Designing a minibinder against a SAM domain-containing protein

The target, a SAM domain-containing protein from Amniota: DEGRGPAPGSGTRQVFSMAAMNKEGGSGKESLKKPADPVEWTVMDVVEYFTEAGFPEQATAFQEQEIDGKSLLLMQRTDVLTGLSIRLGPALKIYEHHIKVLQQGHFEDEDPDGFLG

The starting binder, 84 residues long: SSSDDEIIMEIEKLIEKLKNAKDMDADEKMKLFEKIVDKLAEKMLRDDDDEEDDPVLKKIFDELNEEKEELIREIKEAREKKSG

Computed backbone of the complex, before any changes:
Amino acid sequence: DEGRGPAPGSGTRQVFSMAAMNKEGGSGKESLKKPADPVEWTVMDVVEYFTEAGFPEQATAFQEQEIDGKSLLLMQRTDVLTGLSIRLGPALKIYEHHIKVLQQGHFEDEDPDGFLG
Amino acid sequence: SSSDDEIIMEIEKLIEKLKNAKDMDADEKMKLFEKIVDKLAEKMLRDDDDEEDDPVLKKIFDELNEEKEELIREIKEAREKKSG
Repeated sequence: DEGRGPAPGSGTRQVFSMAAMNKEGGSGKESLKKPADPVEWTVMDVVEYFTEAGFPEQATAFQEQEIDGKSLLLMQRTDVLTGLSIRLGPALKIYEHHIKVLQQGHFEDEDPDGFLG
Repeated sequence: SSSDDEIIMEIEKLIEKLKNAKDMDADEKMKLFEKIVDKLAEKMLRDDDDEEDDPVLKKIFDELNEEKEELIREIKEAREKKSG
């Protein structure tokens, strides 16, 4: 019974939505569900992420600077604190609680035994 | 708490040093800024404080944000001189 999770009938939700890509979300316009790996995120995926994380005003700065997922994964703290024209308090929270976490998750997946370790 | 007071005092002292750093270039000022940020991050992570709920902390962030903006302007002006 443990195999039911990956079976089509049990509905691995990520498989269904990823497989149909931009078509399944027709009701939501482009219906762009964010890829699981931030490296694939568009600028609007990044904006959506931070808006949902509780930083709607700061998410606008990511759009204005055209920060996509690849850029997000390469940002250093100084880039976030000084490069986005956002207030320092929220910027520090965004970096410490979100960008670092996303970076750690991404690089652990691509380099599981890593040079980074 | 008293430990919060000590961290706040140290942060304010470093901010004053940044304000008076007329002999530092932009790189040195950025390093001092980063040192102040290290201490703020340490306080925020240790106490889980929210600047919106703490007027003293909010004042410190406001003050430091002004110094950040001045530092950014200094860097921008220096680059404009080279490009002019």

The site combines a hydrophobic patch, formed by target Leu81, Leu88 and Leu92, with the positive charges of target Arg77, Arg87 and Lys93. The binder meets it with helices 2 and 3 and the loop between them. All structures and effects on binding here are computational predictions, with nothing measured. Every change is in the binder, and each design is built on and compared with the baseline, the best design so far.

The first design combines p.Leu40Phe and p.Met44Leu in helix 2 with p.Leu64Ala and p.Lys68Glu in helix 3. Leu40 has no regular partner, Met44 grazes target Lys93, and Leu64 rests against target Leu88. Lys68 touches target Thr82 and hydrogen-bonds to the backbone of target Leu81 and Ile86. Following these changes, predicted binding is reduced, and the baseline stays. Phe40 and Leu44 reach target Leu92, but Ala64 and Glu68 only skim the surface, and binder Glu34 loses hydrogen bonds. Glutamate cannot donate lysine's bonds to backbone carbonyls, which may contribute.

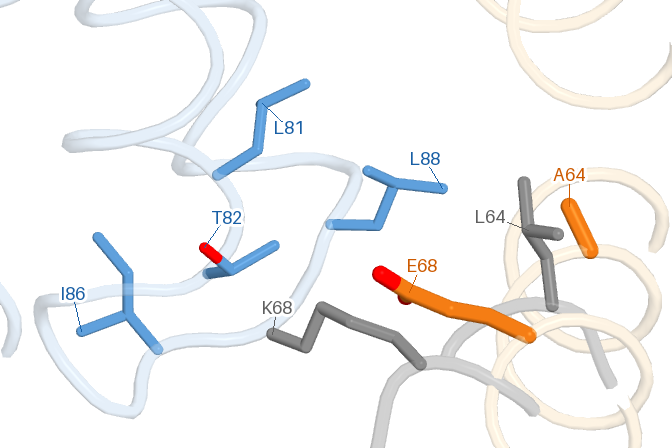
The changes p.Lys68Glu and p.Leu64Ala beside target Leu81, Thr82, Ile86 and Leu88, with old side chains gray, new ones orange and target residues blue. Each close-up shows one of several predicted models, with close polar atoms joined by dashes; the text counts only contacts that most of the models share.

Next come p.Leu64Pro and p.Asn65Glu in helix 3, where Leu64 touches target Leu88 and Asn65 hydrogen-bonds to that residue's backbone. The predicted outcome is a greatly destabilized complex, and both changes are dropped. The binder cannot be placed reliably, so there are no new contacts to read. Proline lacks the amide hydrogen a helix needs and may distort this one, though its effect is not isolated.

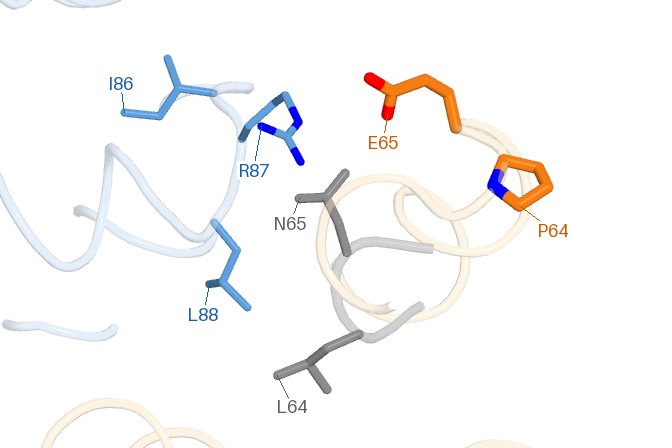
The changes p.Asn65Glu and p.Leu64Pro, laid onto the earlier pose beside target Ile86, Arg87 and Leu88.

The single change p.Asn65Asp alters the same partner of the target Leu88 backbone. Once it is made, the binder is expected to grip more tightly, and this design becomes the baseline. Asp65 keeps the hydrogen bond and settles against target Arg87 and Leu88, while binder Lys68 also reaches that leucine. Aspartate probably suits the spot because it preserves asparagine's length while adding negative charge beside an arginine.

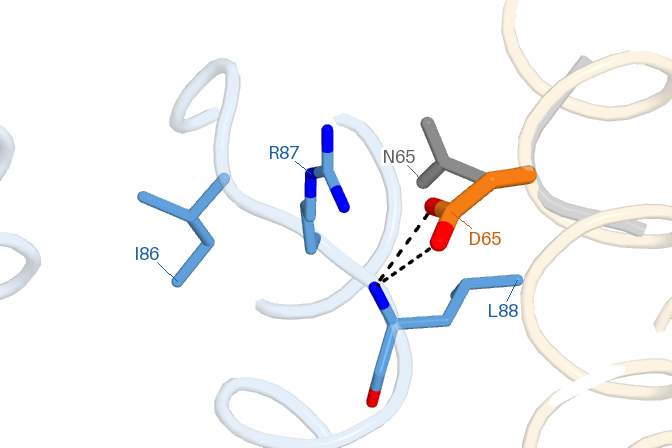
The change p.Asn65Asp with target Ile86, Arg87 and Leu88.

The next design makes p.Ala41Val and p.Leu45Tyr in helix 2, p.Glu51Ile in the loop and p.Glu67Met in helix 3. Ala41 touches target Leu92 and Glu96, Leu45 grazes target Glu96 and His97, Glu51 brushes target Gly89 and Lys93, and Glu67 has no partner. In summary, predicted binding moves upward, and all four changes join the baseline. Val41 keeps alanine's contacts, Tyr45 lies against target Glu96 and hydrogen-bonds to it, and Ile51 and Met67 make no lasting contact. The tyrosine's bond is a plausible contributor, but the gain belongs to the group.

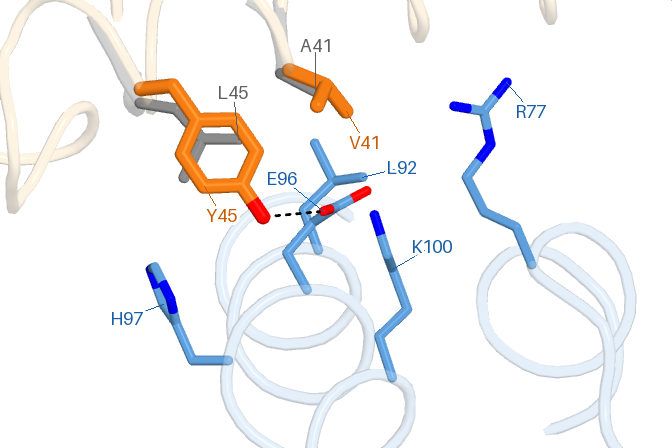
The changes p.Ala41Val and p.Leu45Tyr with target Arg77, Leu92, Glu96, His97 and Lys100.

In helix 1, p.Asn20Gly replaces a residue that does not engage the target. Following this change, predicted binding is essentially unaltered, and the baseline stands. Gly20 is also away from the interface, which likely explains the result.

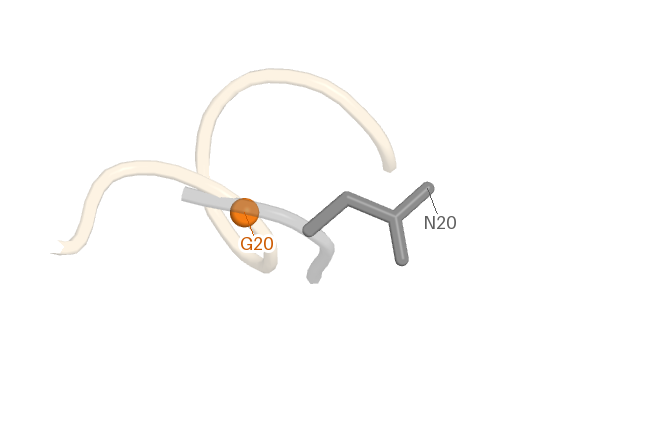
The change p.Asn20Gly, with no target residue near enough to draw.

Another design pairs p.Leu40Val in helix 2 with p.Lys81Ala in helix 3. Leu40 lightly brushes target Leu88 and Leu92, and binder Lys81 has no partner. The computed outcome leaves the complex about as stable as before, so neither is kept. Val40 sits against target Leu92 and Ala81 stays clear. That closer hydrophobic contact apparently adds little.

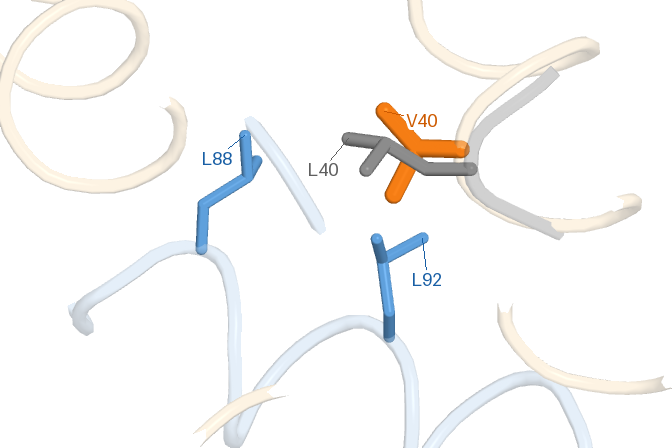
The change p.Leu40Val with target Leu88 and Leu92.

Now p.Met30Val and p.Phe33Met in helix 2 accompany p.Asp65Glu and p.Ile72Val in helix 3. Met30 and Ile72 touch target Thr82, and Phe33 touches target Leu88. Asp65, besides its earlier contacts, forms a salt bridge with target Arg87 in this baseline. Once these changes are made, the binder is expected to grip far more loosely, and they are discarded. Val30, Met33 and Val72 disengage, and Glu65 retains only the bond to the target Leu88 backbone. Reduced hydrophobic packing and an overlong acidic side chain may both matter.

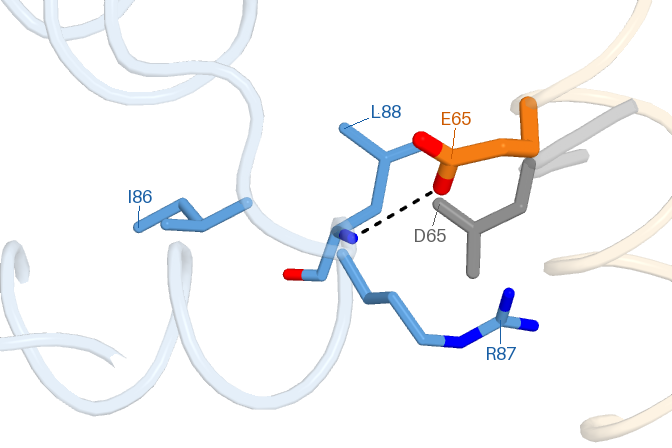
The change p.Asp65Glu with target Ile86, Arg87 and Leu88.

The changes p.Phe61Met and p.Leu64Phe lie in helix 3, where Phe61 covers target Leu88, Gly89 and Leu92, and Leu64 meets target Leu88. The direction of predicted binding is downward, so the baseline holds. Both new residues touch only target Leu88, while binder Phe33 shifts from that leucine to target Thr82. One possibility is that a ring at position 64 crowds its neighbors.

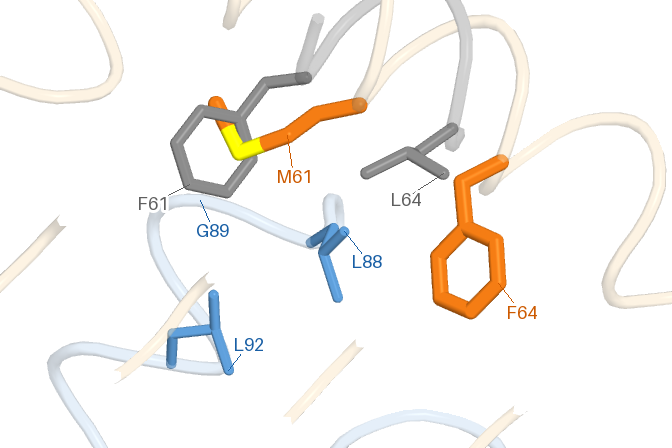
The changes p.Phe61Met and p.Leu64Phe with target Leu88, Gly89 and Leu92.

In helix 2, p.Lys29Arg replaces a lysine with no regular target partner. Following this change, modelled binding is about the same, and it is not adopted. Arg29 keeps the charge and also stays off the target, probably explaining the tie, although binder Glu52 gains contact with target Lys93.

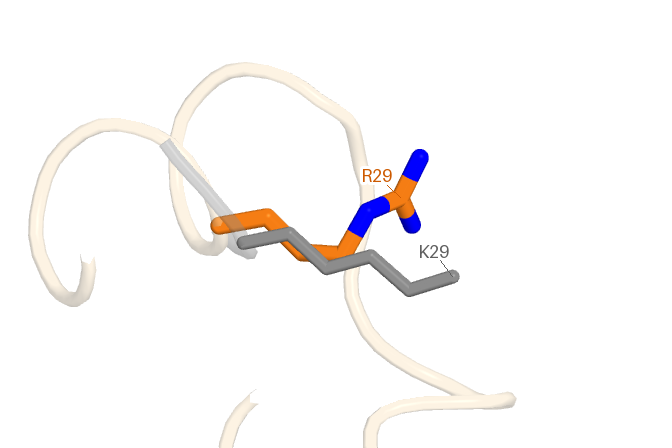
The change p.Lys29Arg, with no target residue within drawing range.

Next are p.Tyr45Phe in helix 2 and p.Ile72Val in helix 3. Tyr45 touches and hydrogen-bonds to target Glu96, and Ile72 meets target Thr82. The predicted outcome is a destabilized complex, and the baseline remains. Val72 still reaches the threonine, whereas Phe45 loses its hold on the glutamate. This points to the missing hydroxyl, though a cost from the smaller valine cannot be excluded.

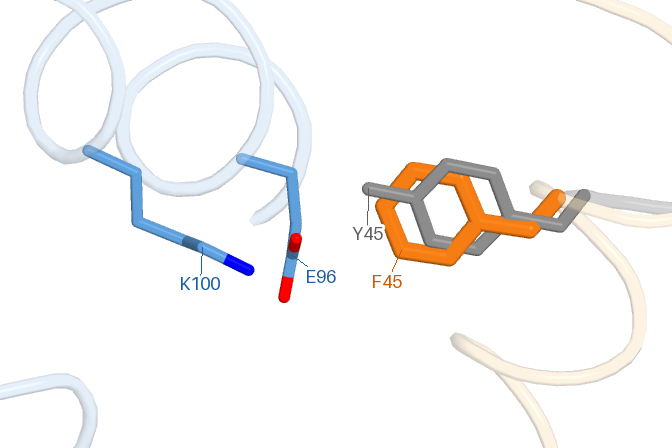
The change p.Tyr45Phe with target Glu96 and Lys100, the old binder laid onto the new pose.

The change p.Glu70Lys reverses a helix 3 charge that has no target partner. Once it is made, the binder is expected to grip about as tightly as the baseline, which is retained. Lys70 finds no partner either, so the charge here seems to matter little.

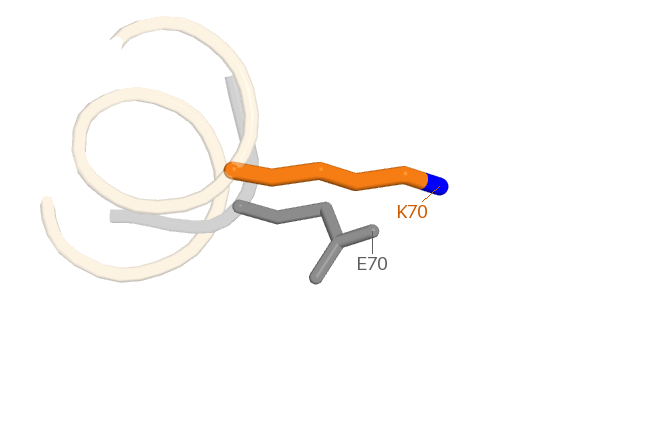
The change p.Glu70Lys, with no target residue close enough to show.

Another design joins p.Phe33Asn and p.Val37Asp in helix 2 to p.Leu64Asn and p.Asp65Glu in helix 3. Phe33 and Leu64 touch target Leu88, Val37 touches target Arg77 and Leu81, and Asp65 holds target Arg87 and Leu88. In summary, predicted binding moves sharply downward, and the set is dropped. The binder adopts a different pose: Asn33 and Asn64 are disengaged, Asp37 and Glu65 form salt bridges with target Arg77, and Asp37 lies near the like charge of target Glu96. Polar side chains probably cover the leucine patch poorly, and the new salt bridges do not compensate.

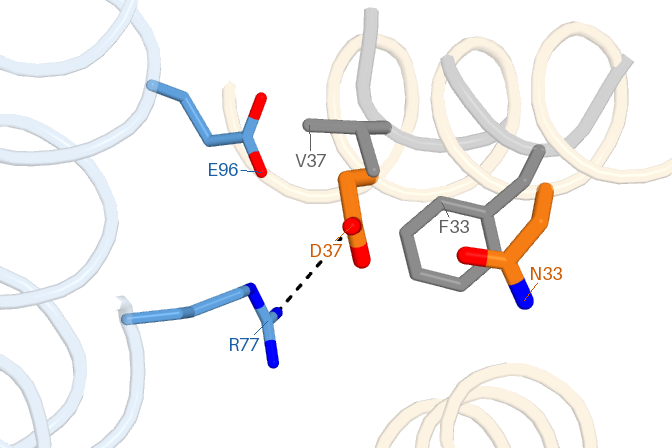
The changes p.Val37Asp and p.Phe33Asn with target Arg77 and Glu96, the old binder laid onto the new pose.

In helix 3, p.Phe61Leu now comes with p.Glu70Lys. Phe61 spans target Leu88, Gly89 and Leu92, while Glu70 is off the interface. Following these changes, predicted binding is enhanced, and both enter the baseline. Leu61 keeps target Leu88 and Gly89, and Lys70 stays clear. Binder Met44 and Asp50 gain contact with target Lys93, and Tyr45 adds a bond to the target Glu96 backbone. Since p.Glu70Lys alone makes little difference, Leu61 is the likely cause, perhaps because a smaller side chain lets the binder settle closer.

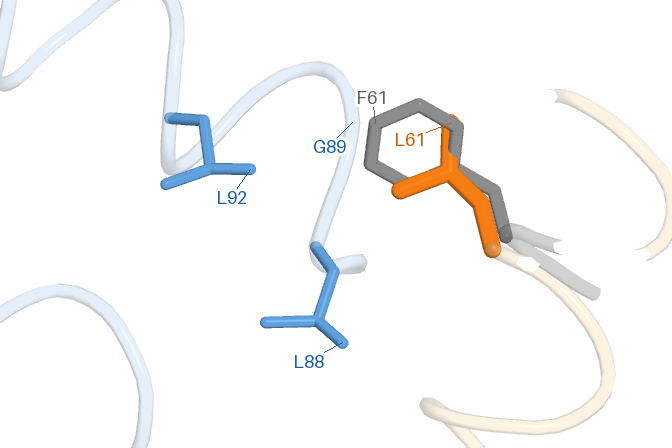
The change p.Phe61Leu with target Leu88, Gly89 and Leu92.

The next design combines p.Glu52Asn in the loop with p.Leu61Ile, p.Leu64Lys and p.Asp65Glu in helix 3. Glu52 lies along target Gly89, Pro90 and Lys93, forming a salt bridge with the lysine. The other three surround target Leu88, with Asp65 also bridging to target Arg87. The computed outcome is a much less stable complex, and nothing is kept. Ile61 preserves leucine's contacts, but Asn52 and Lys64 only graze the target, Glu65 lacks the salt bridge, and binder Phe33 leaves target Leu88. Lost charge pairing and poorer hydrophobic cover probably combine.

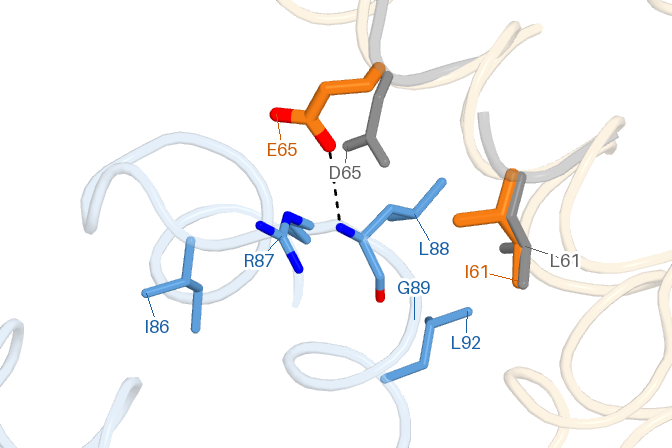
The changes p.Asp65Glu and p.Leu61Ile with target Ile86, Arg87, Leu88, Gly89 and Leu92.

Then p.Glu52Asn appears alone, replacing the loop glutamate beside target Gly89, Pro90 and Lys93. Once it is made, the binder is expected to grip more loosely, so Glu52 stays. Asn52 touches only target Gly89, and binder Tyr45 loses its bond to the target Glu96 backbone. The shorter, neutral side chain cannot form the salt bridge, which likely explains the cost.

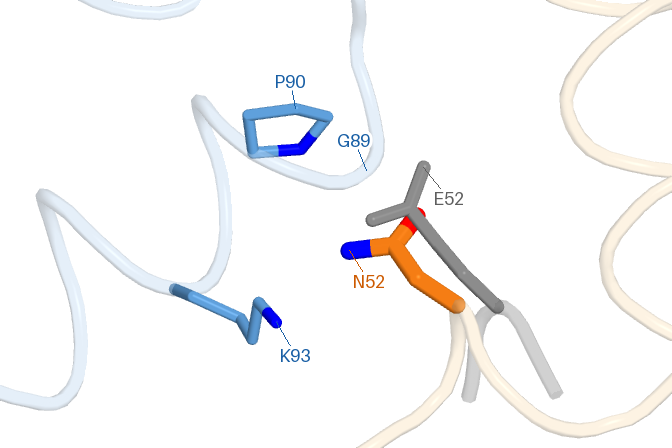
The change p.Glu52Asn with target Gly89, Pro90 and Lys93.

Another design makes p.Glu34Trp and p.Asp38Glu in helix 2, p.Glu52Tyr in the loop and p.Asp62Glu in helix 3. The old residues all form salt bridges: Glu34 and Asp38 with target Arg77, Glu52 with target Lys93, and Asp62 with target Arg87. Glu34 also hydrogen-bonds to target Arg77 and Thr78. The direction of predicted binding is steeply downward, and the baseline stands. Trp34 lies against target Thr78, Leu81 and Thr82, while Tyr52 keeps glutamate's neighbors and bonds to the target Gly89 backbone. Glu38 only grazes its arginine, and Glu62 disengages. The lost salt bridges probably outweigh the added aromatic contact, and even keeping the charge does not ensure a pairing survives.

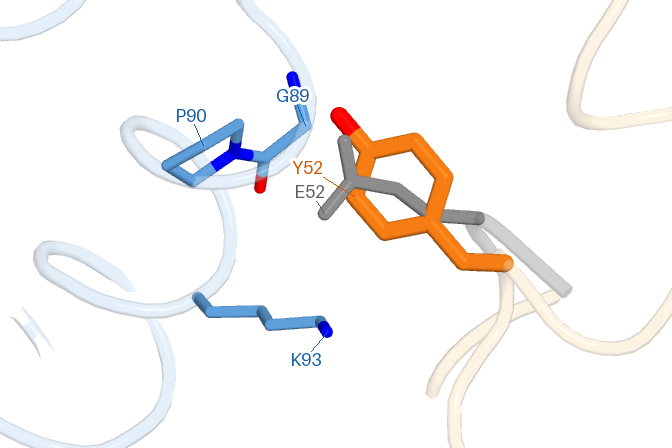
The change p.Glu52Tyr with target Gly89, Pro90 and Lys93.

On its own, p.Lys81Ala shortens a helix 3 residue outside the interface. Following this change, predicted binding is essentially unaltered, and it is not carried forward. Ala81 also has no partner, the likely reason. Binder Tyr45 loses its bond to the target Glu96 backbone, a shift the contacts do not explain.

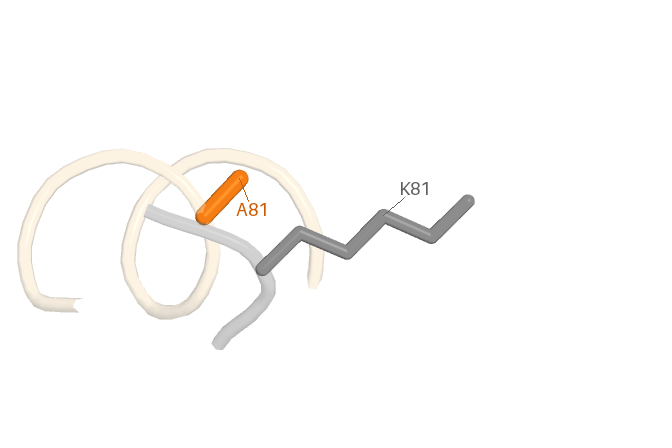
The change p.Lys81Ala, with no target residue near enough to appear.

The best design carries p.Ala41Val, p.Leu45Tyr, p.Glu51Ile, p.Phe61Leu, p.Asn65Asp, p.Glu67Met and p.Glu70Lys. It is predicted to bind far better than the start, with a confidently modelled interface.

Its sequence: SSSDDEIIMEIEKLIEKLKNAKDMDADEKMKLFEKIVDKLVEKMYRDDDDIEDDPVLKKILDELDEMKEKLIREIKEAREKKSG

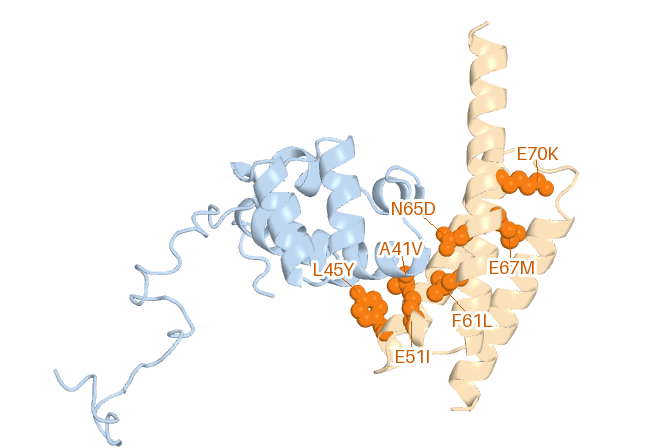
The whole final complex, with the target pale blue, the binder pale orange and side chains that differ from the start as orange spheres.

The predictions favor a hydrophobic center, with binder Phe33, Leu61 and Leu64 around target Leu88, Val37 against target Leu81, and Leu40 and Met44 against target Leu92. Fit appears to count for more than bulk, since leucine is preferred to phenylalanine at position 61.

Around that center, they favor acidic binder residues facing the target's positive charges: Glu34 and Asp38 for target Arg77, Asp50 and Glu52 for target Lys93, and Asp62 and Asp65 for target Arg87. Single changes support Asp65 and Glu52 most directly. The favored designs also keep hydrogen-bond donors, Tyr45 for target Glu96 and Lys68 for the backbone of target Leu81 and Ile86.

The predictions argue against removing the charge at binder position 52. They also disfavor designs with polar residues or proline in the hydrophobic center, replacements for Leu64, a reversed charge at 68, or glutamate at 38, 62 or 65, although these warnings all come from combined changes. The substitutions tried at binder positions 20, 29, 70 and 81, away from the interface, have little predicted effect by themselves.